Biochemist: The starting design is an antibody Fv against small ribosomal subunit protein uS19 from Koribacter versatilis.

Target: MRSQKKGPFIDTHVLAKIEDMNNRNEKKVVRTWSRRSTIIPEMVGHTLAVHNGKKFIPVYVTENMVGHKLGEFSFTRQFKGHSVKAATETAAKPAR

Starting design: VH: QVQLVQSGAEVKKPGASVKVSCKASGYNITDSSMNWVRQAPRQGLEWMGMIYHFRDFTRYAQKFKDRVTMTRDTSTSTVYMELSSLRSEDTAVYYCARAYMERGLGNYIDYWGQGTLVTVSS VL: DIVMTQTPLSLSVTPGQPASISCRSSESLLHNNGNSLLYWYLHKPGQPPQLLIYLASNRASGVPDRFSGSGSGTDFTLKISRVEAEDVGVYYCMQEYQAPFTFGGGTKVEIK

Predicted complex (target, then binder):
């Protein structure tokens, strides 16, 4: 689970891959099942493909996502859990 | 209901520092990030940076990175922005602005404080 | 940094007439979830800015339906179907696609 300091859970394989890509200035998509991992500033600008139970949903990480969990953006209920406006706006497939 | 109440107007000399406070009520500041935005006279709005809602992570606009510090005190529900090495161009109204969490979409700025005028003059 | 360009810089409108404000970004604001991370604010005299539109086209709570936002990617429009006296102020678009978050230069709306 968490290894060293008090703080949010982050899957160690996800963290290691993000750190490696940041060191090499690389932007490959990272696949993960870790819906419960917390988004940290180092992830901003990367795309994490997060499994929703059926498939990997690409999540481009923006500043406003920091502190939320990856699973919040990998929808299993694409037309639920949002405002009525958001539902009508996002009824189309998630962006690529 | 959400309220953001900022500290009062300040007059500073060049080279000094200013620390503006933003007291939040109606929500828990550990649930939302706080942005700081300023407006110089006859100018538009300029984002200075933000403090995230957890672990006090910050992101500063490059223009301010060496001079700005954003902090918070959860026990008093107050966020602070300190700007050092002031110069006349820093004369502006400084706003704190809360980000609203839209589930699945992240945060976006929805409520602003009343603003704090900081005047830097000789 | 993403540059946001608003036009016109000012707009003088007869009460009850429509107004249209354009915002263009130097880079696409389209997130891969299909939303454009573009926001509209109104800064009325003597008040803090207030949110009008989030994610390009969604009206914030309490915003009259005479306000509408449209556009995607790099080109966005705010429309006021019938301008009222209380709509006077400076309108700003703003992007939250990447830091630093940047605002357009503003469009001042006045009543003729």
């Amino acid at each position: 689970m968490r290894s060293q300091k008090k703080g949010p859970f982050i899957d160690t394989h996800v963290l290691a891959k993000i750190e490696d890509m940041n060191n090499r200035n690389e932007k490959k998509v990272v696949r993960t099942w870790s819906r419960r991992s917390t988004i940290i500033p180092e992830m901003v600008g990367h795309t994490l493909a997060v499994h929703n139970g059926k498939k990997f949903i690409p999540v481009y990480v923006t500043e406003n996502m920091v502190g939320h969990k990856l699973g919040e953006f990998s929808f299993t209920r694409q037309f639920k859990g949002h405002s009525v406006k958001a539902a009508t706006e996002t009824a189309a497939k998630p962006a690529r | 209901q959400v309220q953001l109440v900022q500290s009062g107007a300040e007059v500073k000399k060049p080279g000094a520092s200013v620390k503006v406070s933003c007291k939040a009520s109606g929500y828990n500041i550990t649930d939302s990030s706080m942005n700081w935005v300023r407006q110089a006279p006859r100018q538009g709005l300029e984002w200075m940076g933000m403090i995230y809602h957890f672990r006090d992570f910050t992101r500063y606009a490059q223009k301010f990175k060496d001079r700005v510090t954003m902090t918070r005190d959860t026990s008093t529900s107050t966020v602070y922005m300190e700007l050092s090495s002031l110069r006349s161009e820093d004369t502006a109204v400084y706003y704190c602005a809360r980000a609203y969490m839209e589930r699945g979409l992240g945060n976006y700025i929805d409520y602003w404080g009343q603003g704090t005028l900081v005047t830097v003059s000789s | 940094d993403i540059v946001m360009t608003q036009t016109p810089l000012s707009l003088s409108v007869t009460p009850g007439q429509p107004a249209s404000i354009s915002c263009r970004s130097s880079e696409s604001l389209l997130h891969n979830n299909g939303n454009s991370l573009l926001y509209w604010y109104l800064h009325k005299p003597g008040q803090p800015p207030q949110l009008l539109i989030y994610l390009a086209s969604n009206r914030a709570s309490g915003v009259p339906d005479r306000f509408s936002g449209s556009g995607s990617g790099t080109d966005f429009t705010l429309k006021i179907s019938r301008v009222e006296a209380e709509d006077v102020g400076v309108y700003y678009c703003m992007q939250e696609y990447q830091a630093p978050f940047t605002f357009g230069g503003g469009t001042k709306v006045e009543i003729k």

How does it sit?

Structural biologist: In the heavy chain (HC), Tyr52 and Phe54 lie against target Val66, Arg59 forms a salt bridge with target Glu63, and Asn107 hydrogen-bonds to target Asn64 and His68. The light chain (LC) covers target Tyr60, Thr62 and Met65. Numbering is sequential along each chain, and the baseline means the best design so far. All structures and outcomes here come from computation rather than measurement.

Biochemist: What does LC p.Asn33Ile do? That asparagine has no consistent target contact.

Structural biologist: Predicted affinity is about the same, so the baseline stays. The isoleucine reaches target Lys85, but the pose shifts and HC Asn107 loses hydrogen bonds to target Asn64 and His68. Gains and losses may cancel.

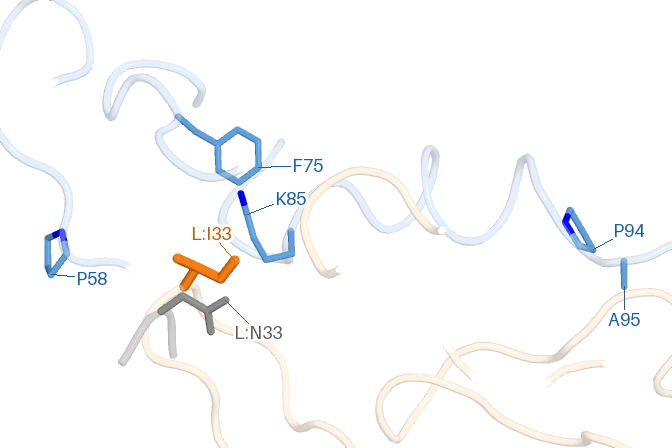
LC p.Asn33Ile, with the old side chain gray, the new one orange, and target residues including Pro58, Phe75 and Lys85 blue. Only one of the repeated predictions is pictured each time, with dashes for its possible hydrogen bonds; a bond that most other predictions lack is treated as absent in the text.

Biochemist: And LC p.His31Asp with LC p.Tyr97Phe? Both original residues touch target Tyr60; the histidine also bonds to its backbone and contacts target Met65.

Structural biologist: The modelled interface probably deteriorates, and neither is kept. In a shifted pose, LC Phe97 gains a backbone hydrogen bond with target Glu63, while LC Asp31 only grazes target Thr88. A carboxylate may suit the histidine's rather hydrophobic site poorly, though the two effects are not separated.

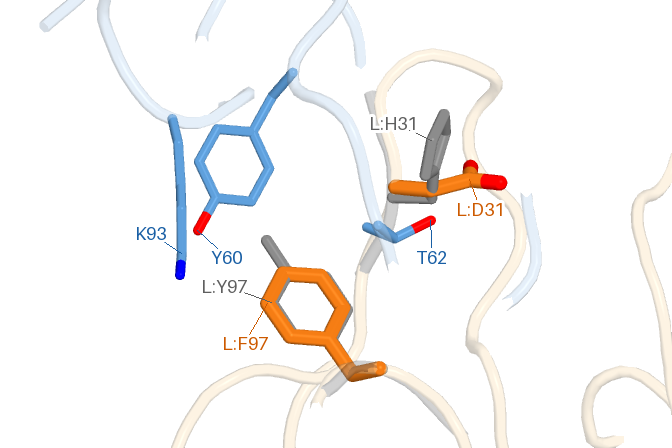
LC p.His31Asp and p.Tyr97Phe with target Tyr60, Thr62 and Lys93, the old binder overlaid on the new pose.

Biochemist: Suppose LC p.Tyr97Phe comes with LC p.Glu96Asn instead. The glutamate only brushes target Thr62 and Asn64.

Structural biologist: The modelled interface improves, and this becomes the baseline. The pose adjusts, with LC Asn96 resting against target Asn64 and pairing with its backbone. LC Phe97 bonds to the backbone of target Glu63 and covers target Tyr60 and Thr62. A shorter, neutral residue at LC 96 plausibly lets the backbones approach, but the credit belongs to the pair.

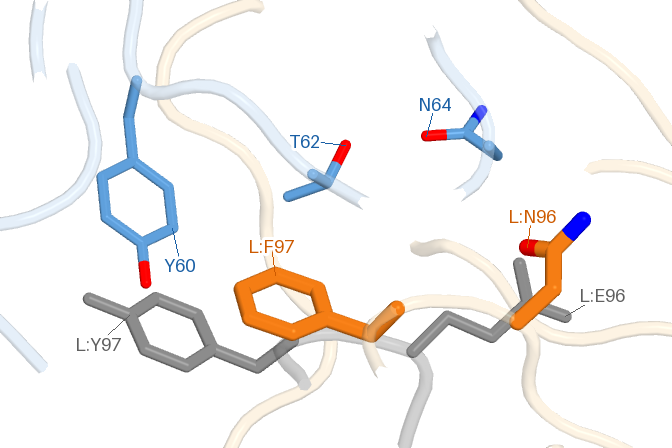
LC p.Glu96Asn and p.Tyr97Phe with target Tyr60, Thr62 and Asn64.

Biochemist: What about HC p.Ser33Asp, HC p.Arg55Tyr and LC p.His31Thr together? The serine has no stable contact, the arginine skims target Pro8 and Ile10, and the histidine engages target Tyr60, Thr62 and Met65.

Structural biologist: Predicted affinity is slightly higher, and all three carry forward. HC Tyr55 lies along target Lys6, Gly7 and Pro8, HC Asp33 finds no partner, and LC Thr31 gives up the histidine's hydrogen bond. Replacing a positive charge with a ring beside this basic stretch may help, although that substitution is not isolated.

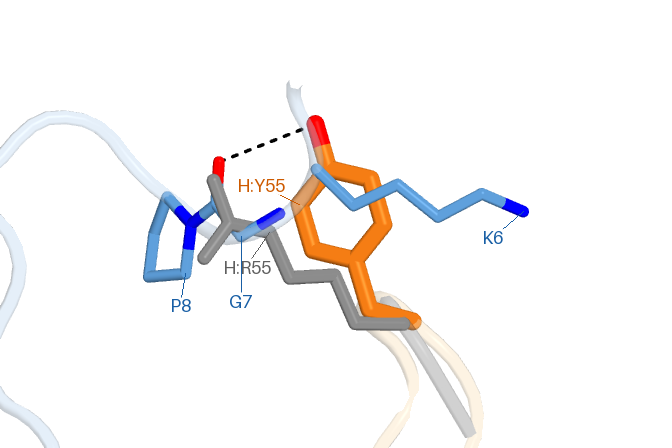
HC p.Arg55Tyr with target Lys6, Gly7 and Pro8, the old binder overlaid on the new pose.

Biochemist: How does LC p.Asn96Tyr fare, replacing the residue paired with target Asn64?

Structural biologist: This variant is expected to be a much weaker binder and is dropped. Tyrosine still touches target Asn64, but the backbone hydrogen bond disappears. The ring is probably too bulky for that close approach: a side chain can govern a bond made by main-chain atoms.

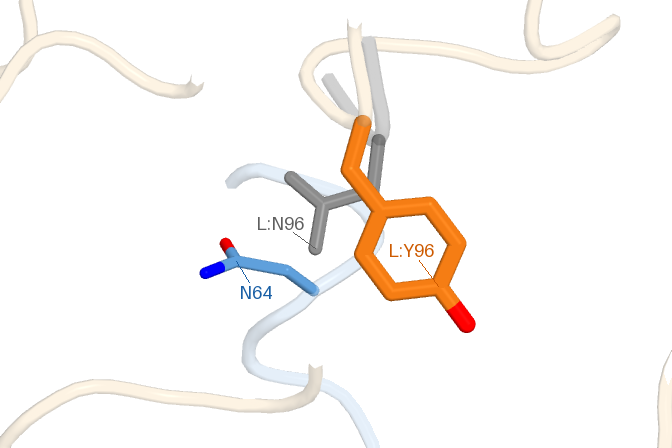
LC p.Asn96Tyr with target Asn64.

Biochemist: And HC p.Phe57Arg? In this baseline, the phenylalanine has no lasting contact.

Structural biologist: The modelled interface improves slightly, giving a new baseline. Arginine lies against target Pro41 and forms a salt bridge with target Glu42. Its long aliphatic stem and charged tip seem suited to a proline beside an acid.

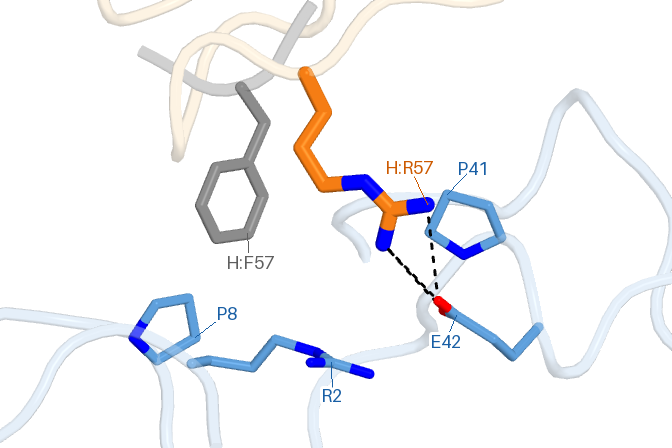
HC p.Phe57Arg with target Arg2, Pro8, Pro41 and Glu42.

Biochemist: Take LC p.Leu30Asn, p.Thr31Met and p.Asn33Val. The leucine has no regular partner, while the threonine grazes target Thr62 and the asparagine target Phe75.

Structural biologist: Predicted affinity hardly moves, and the baseline stands. The binder repositions, with LC Met31 against target Met65, Phe73 and Thr88, and LC Asn30 against target Pro94. However, HC Phe54 leaves target Pro8 and Thr38, which may offset the added packing.

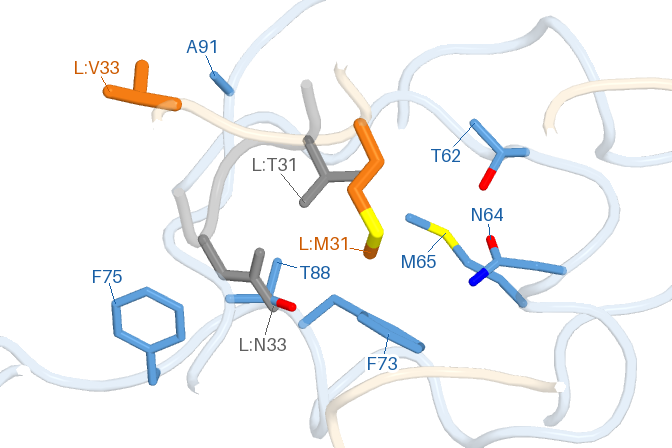
LC p.Thr31Met and p.Asn33Val with target residues including Met65, Phe73, Thr88 and Ala91.

Biochemist: What of HC p.Tyr55Arg with LC p.Asn96Gln? The tyrosine rests on target Pro8, and the asparagine pairs with target Asn64.

Structural biologist: The modelled interface deteriorates sharply, so both are discarded. In an altered pose, HC Arg55 bonds to the backbone of target Lys6, but LC Gln96 loses the backbone pairing and scarcely reaches target Asn64. Even an extra methylene may be too much there, though losing the HC tyrosine could contribute.

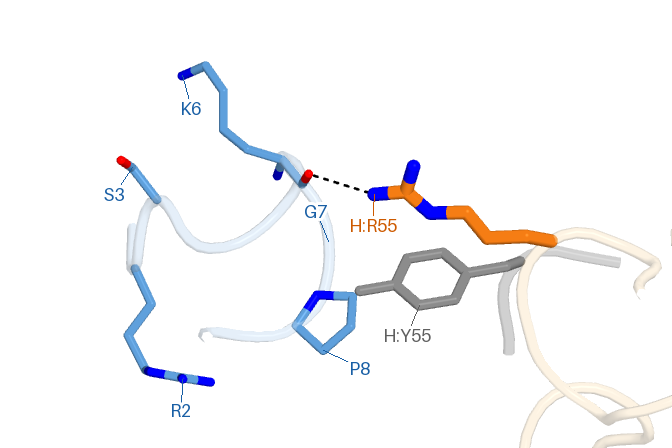
HC p.Tyr55Arg with target residues including Arg2, Lys6 and Pro8.

Biochemist: And HC p.Asn107Glu with LC p.Thr31Tyr? The asparagine hydrogen-bonds to target Asn64, Val66 and His68; the threonine just brushes target Thr62.

Structural biologist: Predicted affinity is far lower, and neither survives. The pose moves and LC Tyr31 gains contacts with target Tyr60, Thr62 and Met65. HC Glu107 keeps its backbone pairing with target Asn64 but loses the other hydrogen bonds. Unlike an amide, a carboxylate cannot donate to backbone carbonyls, a likely cause that this pair cannot prove.

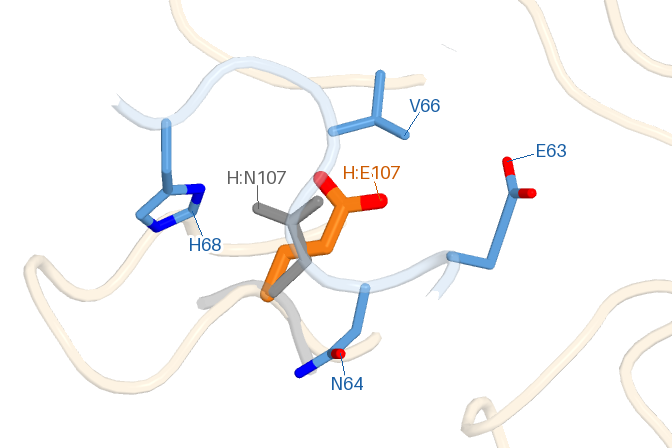
HC p.Asn107Glu with target Glu63, Asn64, Val66 and His68.

Biochemist: What happens with HC p.Ser32Asn, where the serine makes no persistent contact?

Structural biologist: The modelled interface is about as good as before, and serine stays. Asparagine finds no partner either, presumably because the position is too far from the target.

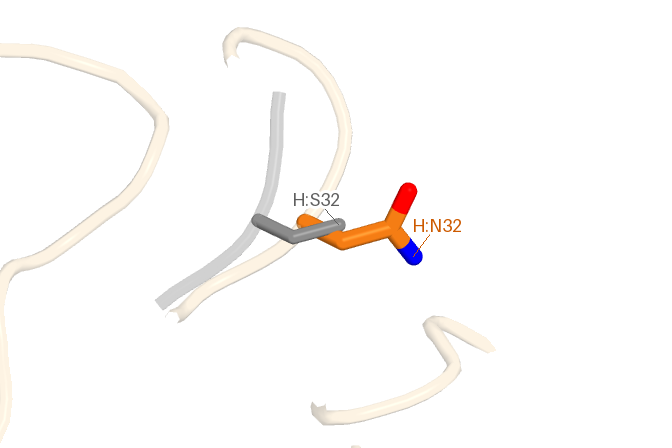
HC p.Ser32Asn, with no target residue near enough to draw.

Biochemist: Consider LC p.Leu29His, p.Leu30Ser and p.Asn33Asp. Neither leucine holds the target, and the asparagine only skims target Phe75.

Structural biologist: This is expected to be a weaker binder, so the baseline remains. LC Ser30 grazes target Pro94, and the other two make no stable contact. The contacts explain little; perhaps the leucines support the loop's shape.

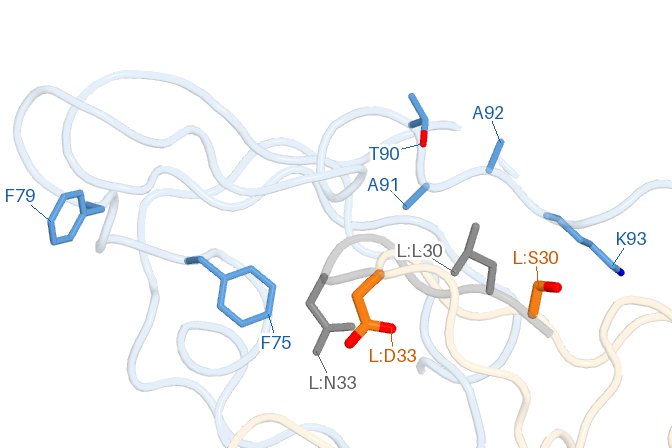
LC p.Leu30Ser and p.Asn33Asp with target residues including Phe75, Ala91 and Lys93.

Biochemist: How about HC p.Arg57Phe with LC p.Thr31Leu? The arginine engages target Pro41 and Glu42, and the threonine lightly touches target Thr62.

Structural biologist: Predicted affinity is lower, and the pair is set aside. As the pose shifts, HC Phe57 meets target Met1, Ser3, Gln4 and Pro41, while LC Leu31 makes only glancing contact. Losing the salt bridge is the likely cost, consistent with the earlier single substitution at HC 57.

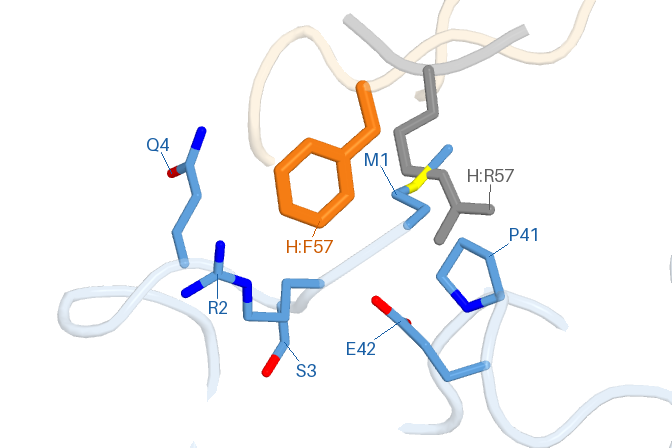
HC p.Arg57Phe with target residues including Met1, Gln4, Pro41 and Glu42.

Biochemist: And HC p.Glu102Ser with LC p.Phe97Tyr? The glutamate grazes target His68; the phenylalanine covers target Tyr60 and Thr62 and pairs with the backbone of target Glu63.

Structural biologist: There is little change in predicted affinity, so neither is adopted. HC Ser102 remains marginal. LC Tyr97 preserves the phenylalanine's interactions and adds target Lys93 and Arg96, suggesting that either ring fits and that these tail contacts add little.

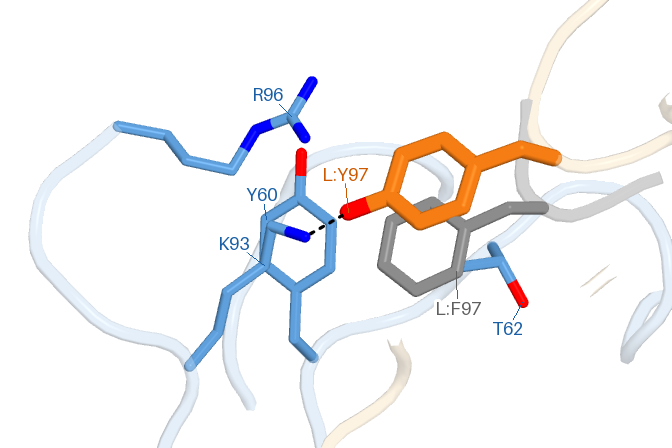
LC p.Phe97Tyr with target Tyr60, Thr62, Lys93 and Arg96.

Biochemist: What does LC p.Asn32Ile do? That asparagine hydrogen-bonds to the backbone of target Pro58.

Structural biologist: Predicted affinity stays roughly level, leaving the baseline in place. Isoleucine cannot make that side-chain bond, but the shifted pose brings a salt bridge between LC Asp65 and target Arg96. The lost bond may be dispensable or compensated.

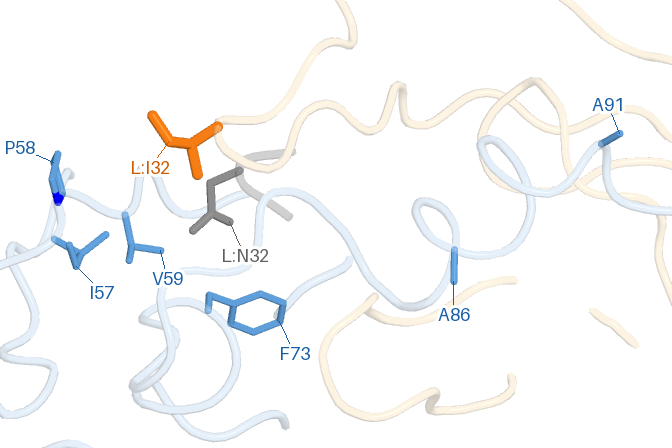
LC p.Asn32Ile with target residues including Pro58, Val59 and Phe73.

Biochemist: Which design is best overall?

Structural biologist: The one carrying HC p.Ser33Asp, p.Arg55Tyr and p.Phe57Arg with LC p.His31Thr, p.Glu96Asn and p.Tyr97Phe. Its interface is confidently modelled, and it is expected to be a much stronger binder than the start.

Final design: VH: QVQLVQSGAEVKKPGASVKVSCKASGYNITDSDMNWVRQAPRQGLEWMGMIYHFYDRTRYAQKFKDRVTMTRDTSTSTVYMELSSLRSEDTAVYYCARAYMERGLGNYIDYWGQGTLVTVSS VL: DIVMTQTPLSLSVTPGQPASISCRSSESLLTNNGNSLLYWYLHKPGQPPQLLIYLASNRASGVPDRFSGSGSGTDFTLKISRVEAEDVGVYYCMQNFQAPFTFGGGTKVEIK

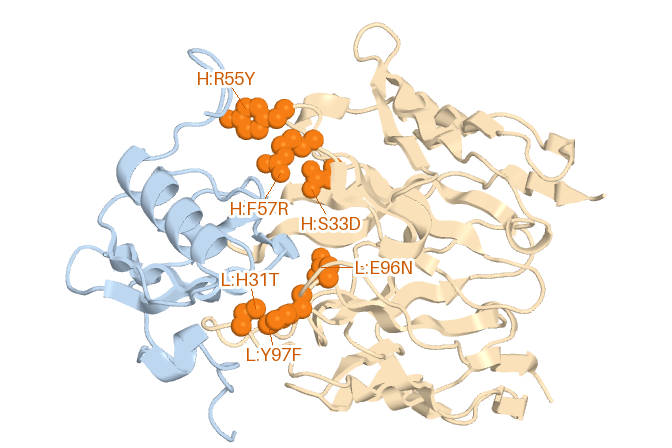
The whole final complex, with the target pale blue, the binder pale orange and side chains that differ from the start as orange spheres.

Biochemist: So what does this target want from a binder?

Structural biologist: The predictions favor close backbone pairing with target Glu63 and Asn64, supported by compact, neutral asparagines at LC 96 and HC 107. They also favor an aromatic ring at LC 97 over target Tyr60 and Thr62.

Around that core, aromatics at HC 52, 54 and 55 cover the patch formed by target Pro8, Pro41 and Val66. Arginines at HC 57 and 59 meet target Glu42 and Glu63, respectively. HC 52, 54 and 59 are never varied, so their roles rest on contacts alone.

The predictions argue against larger side chains at LC 96 and against removing the HC 57 arginine. Less certainly, they disfavor an acid at HC 107 or LC 31, and making LC 29 and 30 polar together. Extra contacts with the target's ends bring no dependable gain in predicted affinity.